# Stepwise redesign of a minibinder against Fic

The target is the cell filamentation protein Fic from Corynebacterium, possibly a single domain of it.

Target sequence: MSVEHLLLIAREFCRLYRVRIVSFAALAAAAGASTASVEGIPIYGTRQESAAALENVLRAVPALNAKNEEFAHFCAQVYLSVTEVM

Starting binder sequence: NSSREGESESFREALEEIIKIYREDPEKREDAKRALRAFFESLPSEKAKEAFFRTYLRIIAEELSEEQIKEIEEAVRDRDFDRFVELQDRFLN

The predicted pose of the binder on its target:
């Protein structure tokens, strides 16, 4: 998942739940952690593992002023939905 | 740009964004370091961690001397993330 895509998801979540982004670095780290492969090297064996990595980073480094557990779960579900349809 | 190339580009773009925040926003520097550590610690294998460091070095290498690059490469070889962050603080600030 790209940083730009995750930022769009975060903006929509913030609009719906009336929260704010307080760490763009956390969003970037989570997006990067969800990468399936780098330079031809697989990072994760399954897209479920990639989604879990994204979720875990967002819980470790909160991106929002509130509702970070809900946000982390939401982003993982969006990741799985997007990668399944592709 | 295939899906696989786009995903590799996302990894690099994520590191570029975090490094940019670290360098350009003193108020967010500690936040950027926490994000970088969480990103690194999320990686499940030594090969993925090695790719992390290689990508990081490619982003900053043109700003460093050969000796500074060698010091960072030693920290990478030793898997010493704390020293890697300390060297980043010294060389990019």
């Amino acid at each position: 998942m790209s940083v730009e895509h995750l930022l769009l998801i975060a903006r929509e979540f913030c609009r719906l739940y009336r929260v704010r982004i307080v760490s763009f670095a956390a969003l970037a780290a989570a997006a990067g952690a969800s990468t399936a492969s780098v330079e031809g090297i697989p990072i994760y064996g399954t897209r479920q593992e990639s989604a879990a990595a994204l979720e875990n980073v967002l819980r470790a480094v909160p991106a929002l002023n509130a509702k970070n557990e809900e946000f982390a779960h939401f982003c993982a579900q969006v990741y799985l939905s997007v990668t399944e349809v592709m | 740009n295939s899906s696989r190339e786009g995903e590799s580009e996302s990894f690099r773009e994520a590191l570029e964004e975090i490094i940019k925040i670290y360098r350009e926003d003193p108020e967010k520097r500690e936040d950027a370091k926490r994000a970088l550590r969480a990103f690194f610690e999320s990686l499940p294998s030594e090969k993925a961690k090695e790719a992390f460091f290689r990508t990081y070095l490619r982003i900053i290498a043109e700003e460093l001397s050969e000796e500074q690059i060698k010091e960072i490469e030693e920290a990478v070889r030793d898997r010493d993330f704390d020293r890697f962050v300390e060297l980043q603080d010294r060389f990019l600030n």

All structures and binding effects described here are computed estimates that await experimental confirmation.

## 1. Arg4Pro, Phe11Val and Ala32Gly

The Arg4Pro/Phe11Val/Ala32Gly variant's predicted affinity falls far below that of the starting design, which remains the baseline (the best design so far). In the binder's first helix, Phe11 packs against target Thr35, Val38 and Ile43, whereas the smaller valine packs only against Ala36. The binder also loses its Ser8 hydrogen bond and Arg58 salt bridge to target Glu39. Reduced nonpolar coverage is a plausible cause, although proline and glycine may also disturb the backbone.

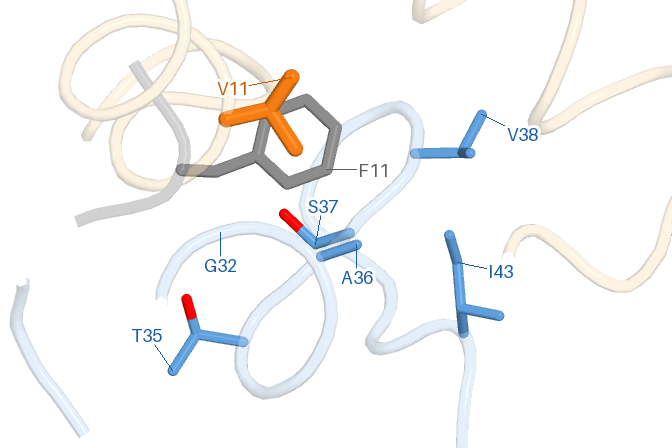
Phe11Val near target Thr35, Ala36, Val38 and Ile43, with the old side chain gray, the new one orange and target residues blue. The close-ups each come from a single predicted structure, whose polar contacts are dashed; the discussion ignores those that don't recur across predictions.

## 2. Ser3Asp, Pro44Phe and Ala48Trp

Following Ser3Asp, Pro44Phe and Ala48Trp, predicted binding is greatly reduced. In the binder's third helix, Trp48 extends alanine's contact with target Ile43 to Ile41 and Pro42 and adds backbone hydrogen bonds. The binder's Phe44 keeps proline's contact with target Tyr44 but loses Ile43, while position 3 stays unengaged. The added bulk may fit this target loop poorly despite the new contacts.

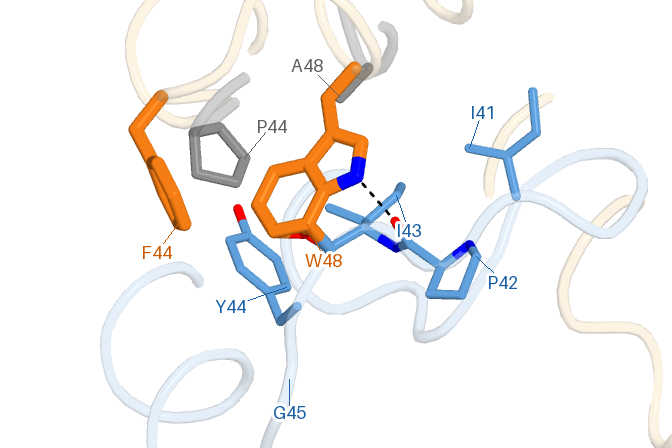
Ala48Trp and Pro44Phe beside target Ile41, Pro42, Ile43 and Tyr44.

## 3. Phe11Tyr and Arg34Lys

With Phe11Tyr and Arg34Lys, the binder's modelled hold on the target loosens. Tyr11 retains target Val38 and Ile43 but loses Thr35, and the binder's Ser8 hydrogen bond disappears again. Lys34, like arginine, only grazes target Val61. The added hydroxyl may be awkward to accommodate in a largely nonpolar site.

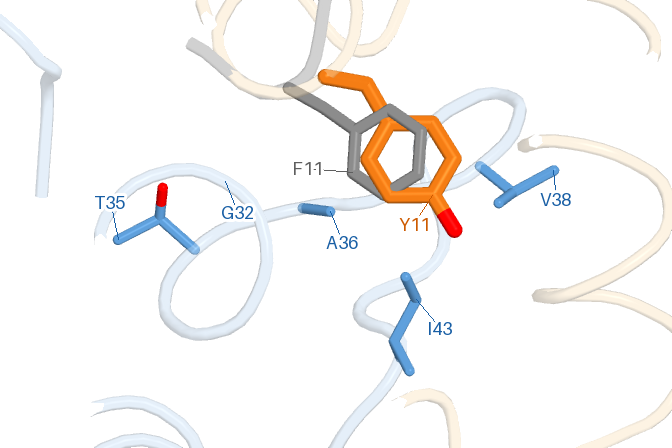
Phe11Tyr with target Thr35, Val38 and Ile43.

## 4. Arg34Tyr, Leu43Asn and Arg54Asn

Together, Arg34Tyr, Leu43Asn and Arg54Asn make the binder far inferior to the baseline in predicted binding. No reliable placement on the target emerges. The original residues have only marginal contacts: Arg34 with target Val61, Leu43 with target Ile43 and Tyr44, and Arg54 with target Glu39. These contacts do not explain so large a decline.

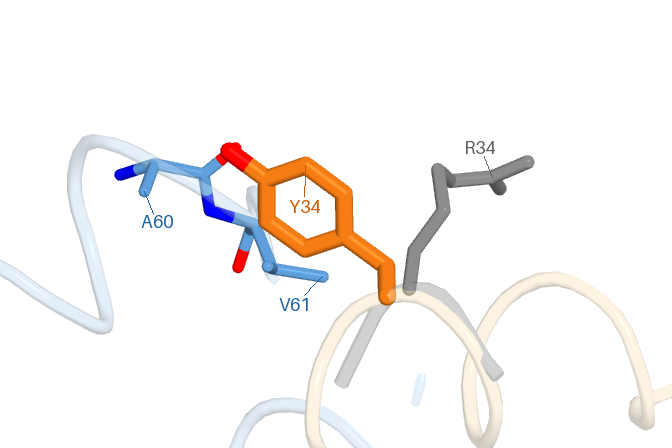
Arg34Tyr near target Ala60 and Val61, with the variant laid onto the earlier design's pose.

## 5. Glu13His, Ala35Met and Lys47Phe

The computed verdict on Glu13His, Ala35Met and Lys47Phe is a probable severe impairment of binding. The binding arrangement is again uncertain. In the baseline, Ala35 of the binder's second helix packs against target Ala25, where methionine may be too long to fit. Glu13 and Lys47 only brush target Val3 and Ile41, respectively, but their replacements could also contribute.

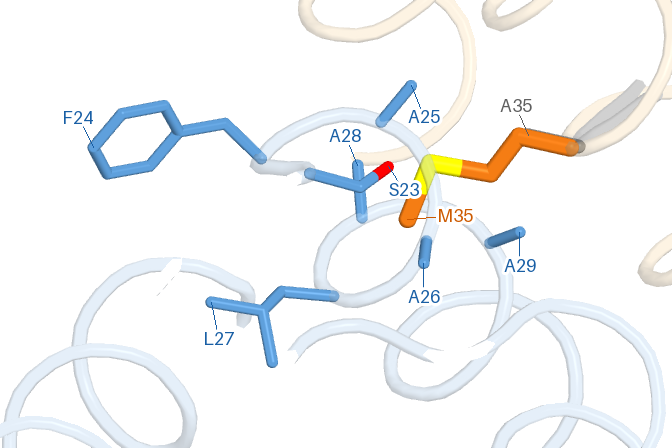
Ala35Met near target Ala25, Ala26 and Ala29, with the variant laid onto the earlier design's pose.

## 6. Ser3Phe, Glu7Asn and Ile18Phe

Ser3Phe, Glu7Asn and Ile18Phe are evaluated together, and the prediction for binding is strongly unfavorable. The binder's previously unengaged position 3 reaches target Thr83 and Met86, and Asn7 packs against target Thr35, which glutamate only skims. At binder position 18, packing shifts from target Ala28 and Ala29 to Ala25 and Ala28. The Ser8 hydrogen bond is lost. A rigid ring may suit this alanine-rich helix less well than isoleucine does.

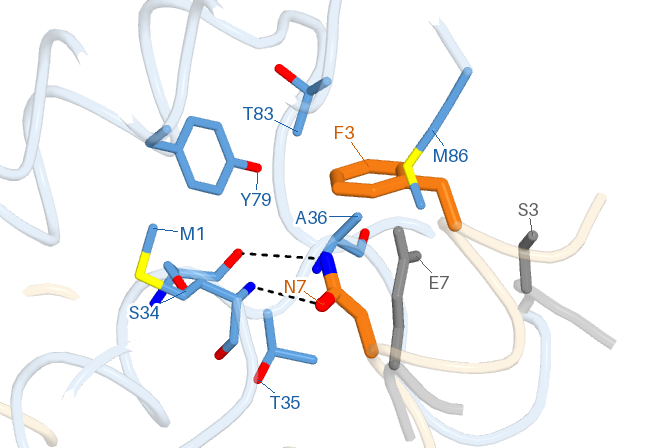
Glu7Asn and Ser3Phe with target Thr35, Thr83 and Met86.

## 7. Ser8Asp and Phe39Trp

The Ser8Asp/Phe39Trp variant's predicted affinity increases, and it becomes the baseline. The binder's Asp8 keeps serine's hydrogen bond to the backbone of target Glu39 and adds packing against Val38 and Glu39. In the second helix, Trp39 covers the same target residues as phenylalanine: Ala29, Gly32 and Ala33. Elsewhere, the binder's Glu7 gains a hydrogen bond to target Ser37, Ile18 gains target Ala25, and Phe11 loses target Ile43.

Alanine and glycine leave a shallow surface that a broad indole ring could cover well, while a carboxylate is a good acceptor for backbone amides. Either replacement could account for the gain.

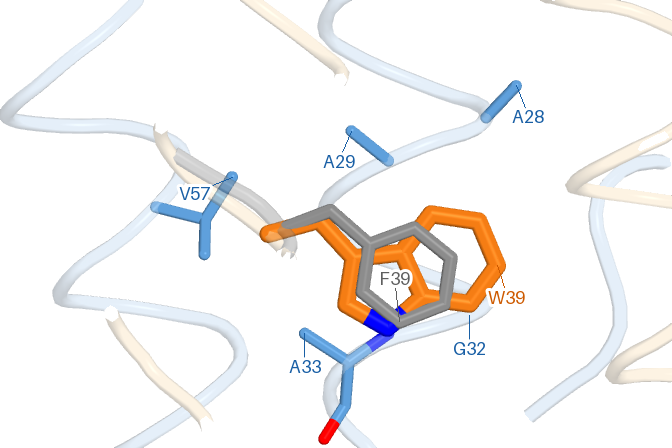
Phe39Trp over target Ala29, Gly32 and Ala33.

## 8. Ala14Phe and Ala32Leu

Following Ala14Phe and Ala32Leu, predicted binding is sharply reduced. The complex cannot be modelled with confidence. In the baseline, the binder's Ala14 lightly touches target Val3, Ala28 and Gly32, and its Ala32 lightly touches target Ala25. Larger side chains may hold the helices apart, so a light contact need not mean spare room.

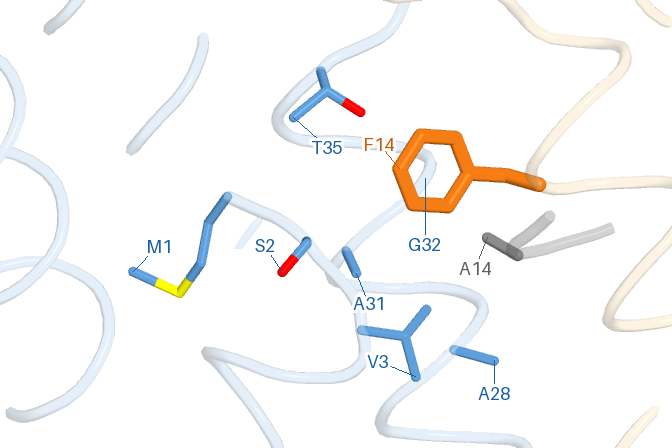
Ala14Phe near target Val3, Ala28 and Gly32.

## 9. Ala35Ser, Lys47Arg and Ala48Gln

With Ala35Ser, Lys47Arg and Ala48Gln, the binder's modelled hold is essentially unchanged. Ser35 preserves packing against target Ala25 and hydrogen-bonds to the Ala26 backbone. Arg47 packs against target Ile41, and Gln48 keeps target Ile43 while bonding to the Pro42 backbone. Meanwhile, the binder's Glu7 trades its bonds to target Ser37 for one to Ala36. The new hydrogen bonds may merely repay the cost of displacing water, and the baseline is kept.

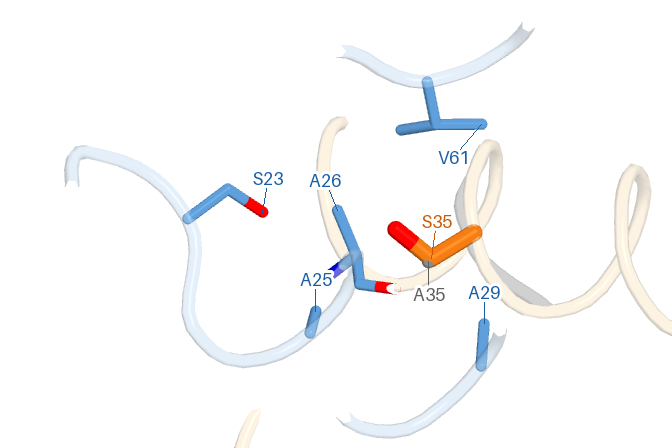
Ala35Ser beside target Ala25 and Ala26.

## 10. Glu17Ala, Lys47Arg and Thr55Val

In predicted binding, Glu17Ala, Lys47Arg and Thr55Val make the binder superior to the baseline, and all three are carried forward. Arg47 again turns lysine's glancing contact with target Ile41 into packing. Val55, like threonine, sits just within reach of target Val38 and Glu39. Ala17 gives up glutamate's contact with target Phe24, which the binder's Ile21 also loses.

Removing polar groups beside nonpolar target residues may lower the cost of shedding water, and alanine favors a helix. No replacement is isolated, however, and Lys47Arg also appears in the neutral step 9.

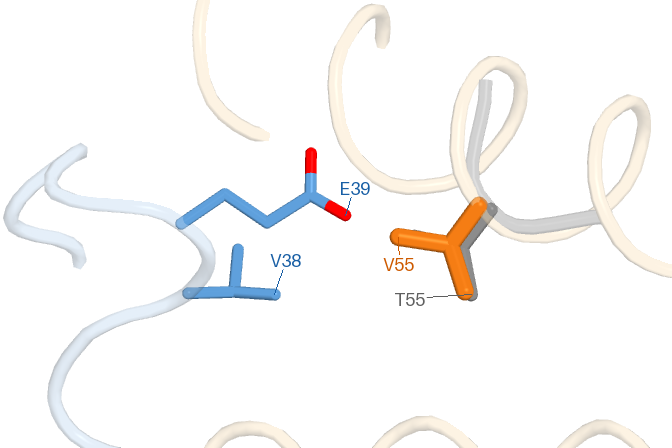
Thr55Val beside target Val38 and Glu39.

## 11. Glu7Ser and Ile19Val

For Glu7Ser with Ile19Val, the computed effect on binding is a probable wash. The baseline's Glu7 packs against target Thr35 and Ala36 and hydrogen-bonds to Ser37. Serine loses the packing but bonds to the Ser37 backbone, suggesting that a short polar residue suffices. Binder position 19 has no lasting target contact in either form. Neither replacement is kept.

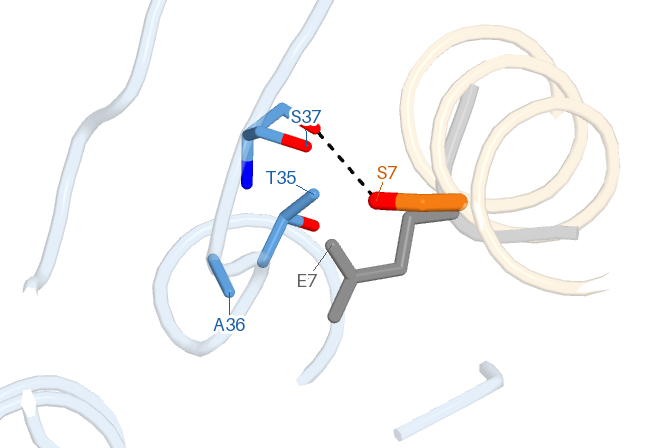
Glu7Ser beside target Thr35, Ala36 and Ser37.

## 12. Glu7Ser and Arg58Lys

Glu7Ser is next evaluated with Arg58Lys, and the predicted effect on binding is neutral. Ser7 again bonds to the backbone of target Ser37. In the binder's third helix, Lys58 preserves the salt bridge to target Glu39, and Val55 now packs against that glutamate. Either positive side chain appears adequate, and the baseline stands.

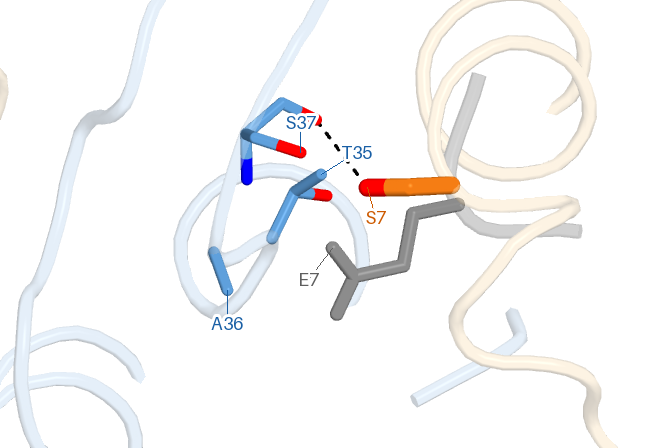
Glu7Ser with target Thr35, Ala36 and Ser37.

## 13. Glu7Asp, Glu13Leu and Leu43Val

The Glu7Asp/Glu13Leu/Leu43Val variant's predicted affinity decreases. Asp7 keeps target Thr35 and Ser37 but loses Ala36. Leu13 removes a like-charge approach to target Glu4, which should help in principle. In the binder's loop, however, Val43 loses leucine's packing against target Ile43. The binder's Ala48 also loses that partner, and its Ser42 loses a backbone hydrogen bond to target Tyr44. Poorer contact with this target loop may outweigh any electrostatic relief.

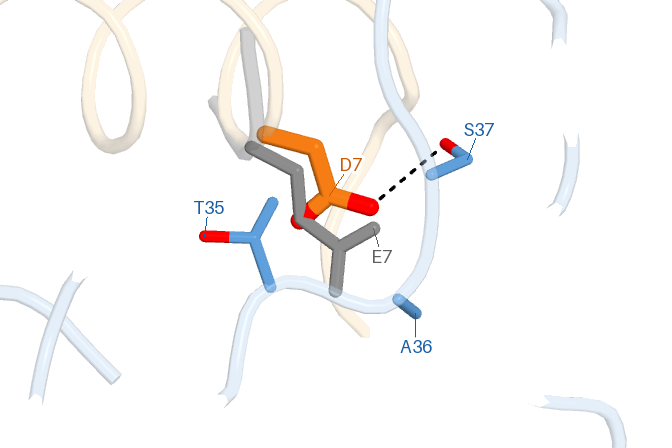
Glu7Asp beside target Thr35, Ala36 and Ser37.

## 14. Glu7Asp, Ala14Lys and Pro44Val

Following Glu7Asp, Ala14Lys and Pro44Val, predicted binding is reduced. Asp7 retains only its packing against target Thr35. Lys14 packs against target Ser2, Val3, Ala31 and Gly32, but brings a charge into a site with no acidic partner among them. Val44, like Phe44 in step 2, keeps target Tyr44 and loses Ile43. Crowding at binder position 14 and loss of the proline's loop restraint are both plausible costs.

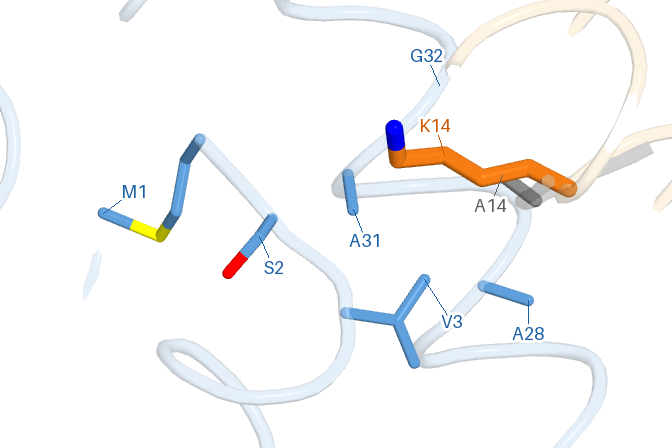
Ala14Lys with target Ser2, Val3, Ala31 and Gly32.

## 15. Glu7Leu and Leu43Val

With Glu7Leu and Leu43Val, the binder's modelled hold loosens. Leu7 cannot form a side-chain hydrogen bond and only skims target Thr35, Ala36 and Ser37. Val43 again loses target Ile43, along with the contacts that the binder's Ser42 and Ala48 make with the same loop. The repeated pattern casts suspicion on Leu43Val without isolating it.

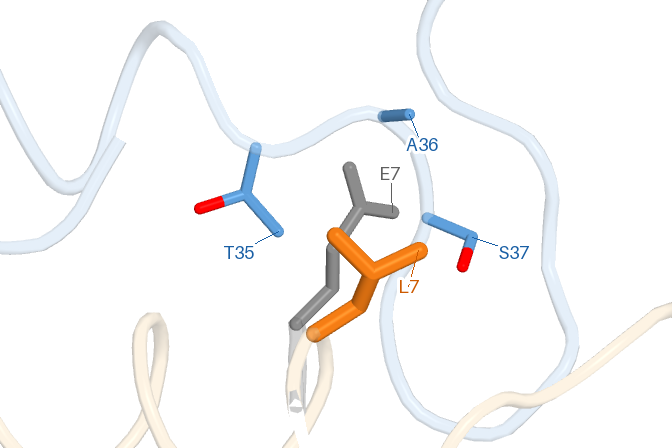
Glu7Leu beside target Thr35, Ala36 and Ser37.

## 16. Asn1Ser and Glu7Gln

Asn1Ser and Glu7Gln leave the binder on par with the baseline in predicted binding, and neither is adopted. The binder's first residue stays unengaged. Gln7 exchanges glutamate's packing for hydrogen bonds to the backbone of target Ala36 and Ser37, so a negative charge seems unnecessary here.

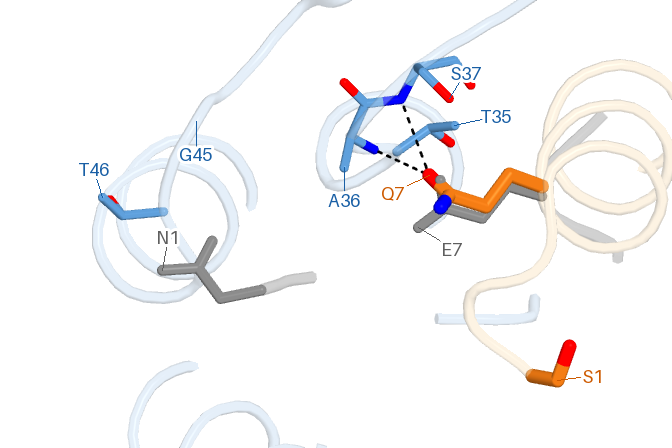
Glu7Gln and Asn1Ser, shown with target Thr35, Ala36, Ser37, Gly45 and Thr46.

## 17. Ser2Asn and Glu7Ser

The computed verdict on Ser2Asn with Glu7Ser is probably no change in binding, and the baseline is retained. Binder position 2 has no persistent target contact before or after. This time Ser7 merely brushes target Thr35, while the binder's Val55 packs against target Glu39. The hydrogen bond to target Ser37 therefore appears dispensable.

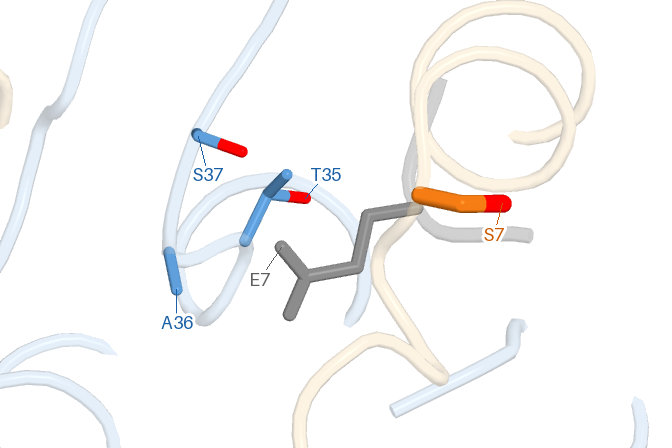
Glu7Ser near target Thr35, Ala36 and Ser37.

## 18. Arg4Ser, Glu7Ala and Leu43Ile

Arg4Ser, Glu7Ala and Leu43Ile are evaluated together, and the call on predicted binding is neutral. Ser4, like arginine, only grazes target Ser37, and Ala7 gives up glutamate's packing and hydrogen bond. The binder's Ile43 keeps a faint contact with target Ile43, while its Ser42 and Ala48 contacts vanish as in steps 13 and 15. Those losses alone thus cannot explain the earlier declines, although new packing by the binder's Ala51 and Val55 against target Val38 and Glu39, respectively, may compensate here. The baseline is unchanged.

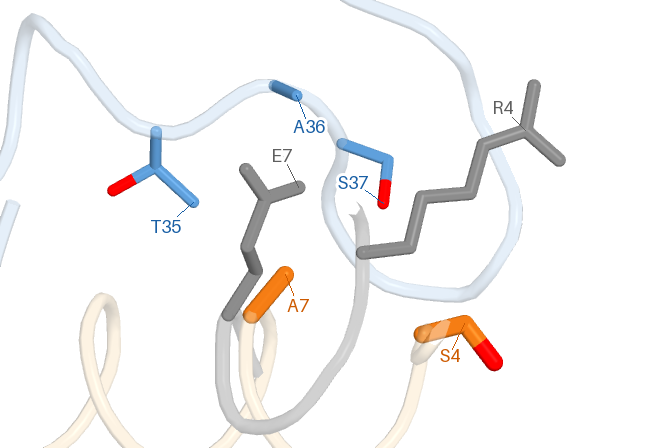
Glu7Ala and Arg4Ser near target Thr35, Ala36 and Ser37.

## Final design and target preferences

The best design comes from step 10 and carries Ser8Asp, Glu17Ala, Phe39Trp, Lys47Arg and Thr55Val. Its interface is modelled with confidence, and its predicted binding is far better than that of the starting design.

Final binder sequence: NSSREGEDESFREALEAIIKIYREDPEKREDAKRALRAWFESLPSERAKEAFFRVYLRIIAEELSEEQIKEIEEAVRDRDFDRFVELQDRFLN

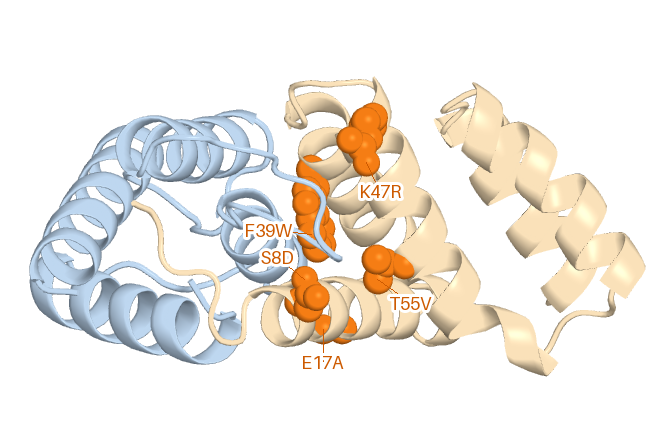
The final complex, with the target pale blue, the binder pale orange and side chains that differ from the start shown as orange spheres.

Because replacements come in groups, preferences at single positions remain inferences. Against the target's alanine-rich helix, from Ala25 to Ala33, the predictions favor a broad aromatic ring at binder position 39, isoleucine at 18 and 21, and small residues at 14, 32 and 35. The binder's Asp31 adds a hydrogen bond to nearby target Ser23.

Along the target loop from Thr35 to Tyr44, they favor Phe11 against Thr35 and Val38, Asp8 bonded to the Glu39 backbone, and arginine or lysine at binder position 58 paired with the Glu39 side chain. The binder's Leu43, Pro44, Arg47 and Ala48 cover target Ile41, Ile43 and Tyr44. Binder position 7 is permissive, accepting glutamate, glutamine, serine or alanine.

The predictions disfavor variants that put bulk at binder positions 14, 32 or 35, a large ring at 18 or 48, or valine at 43, as well as those that replace Phe11 or Pro44. Overall, they favor close nonpolar packing with well-placed polar anchors over simply adding contacts.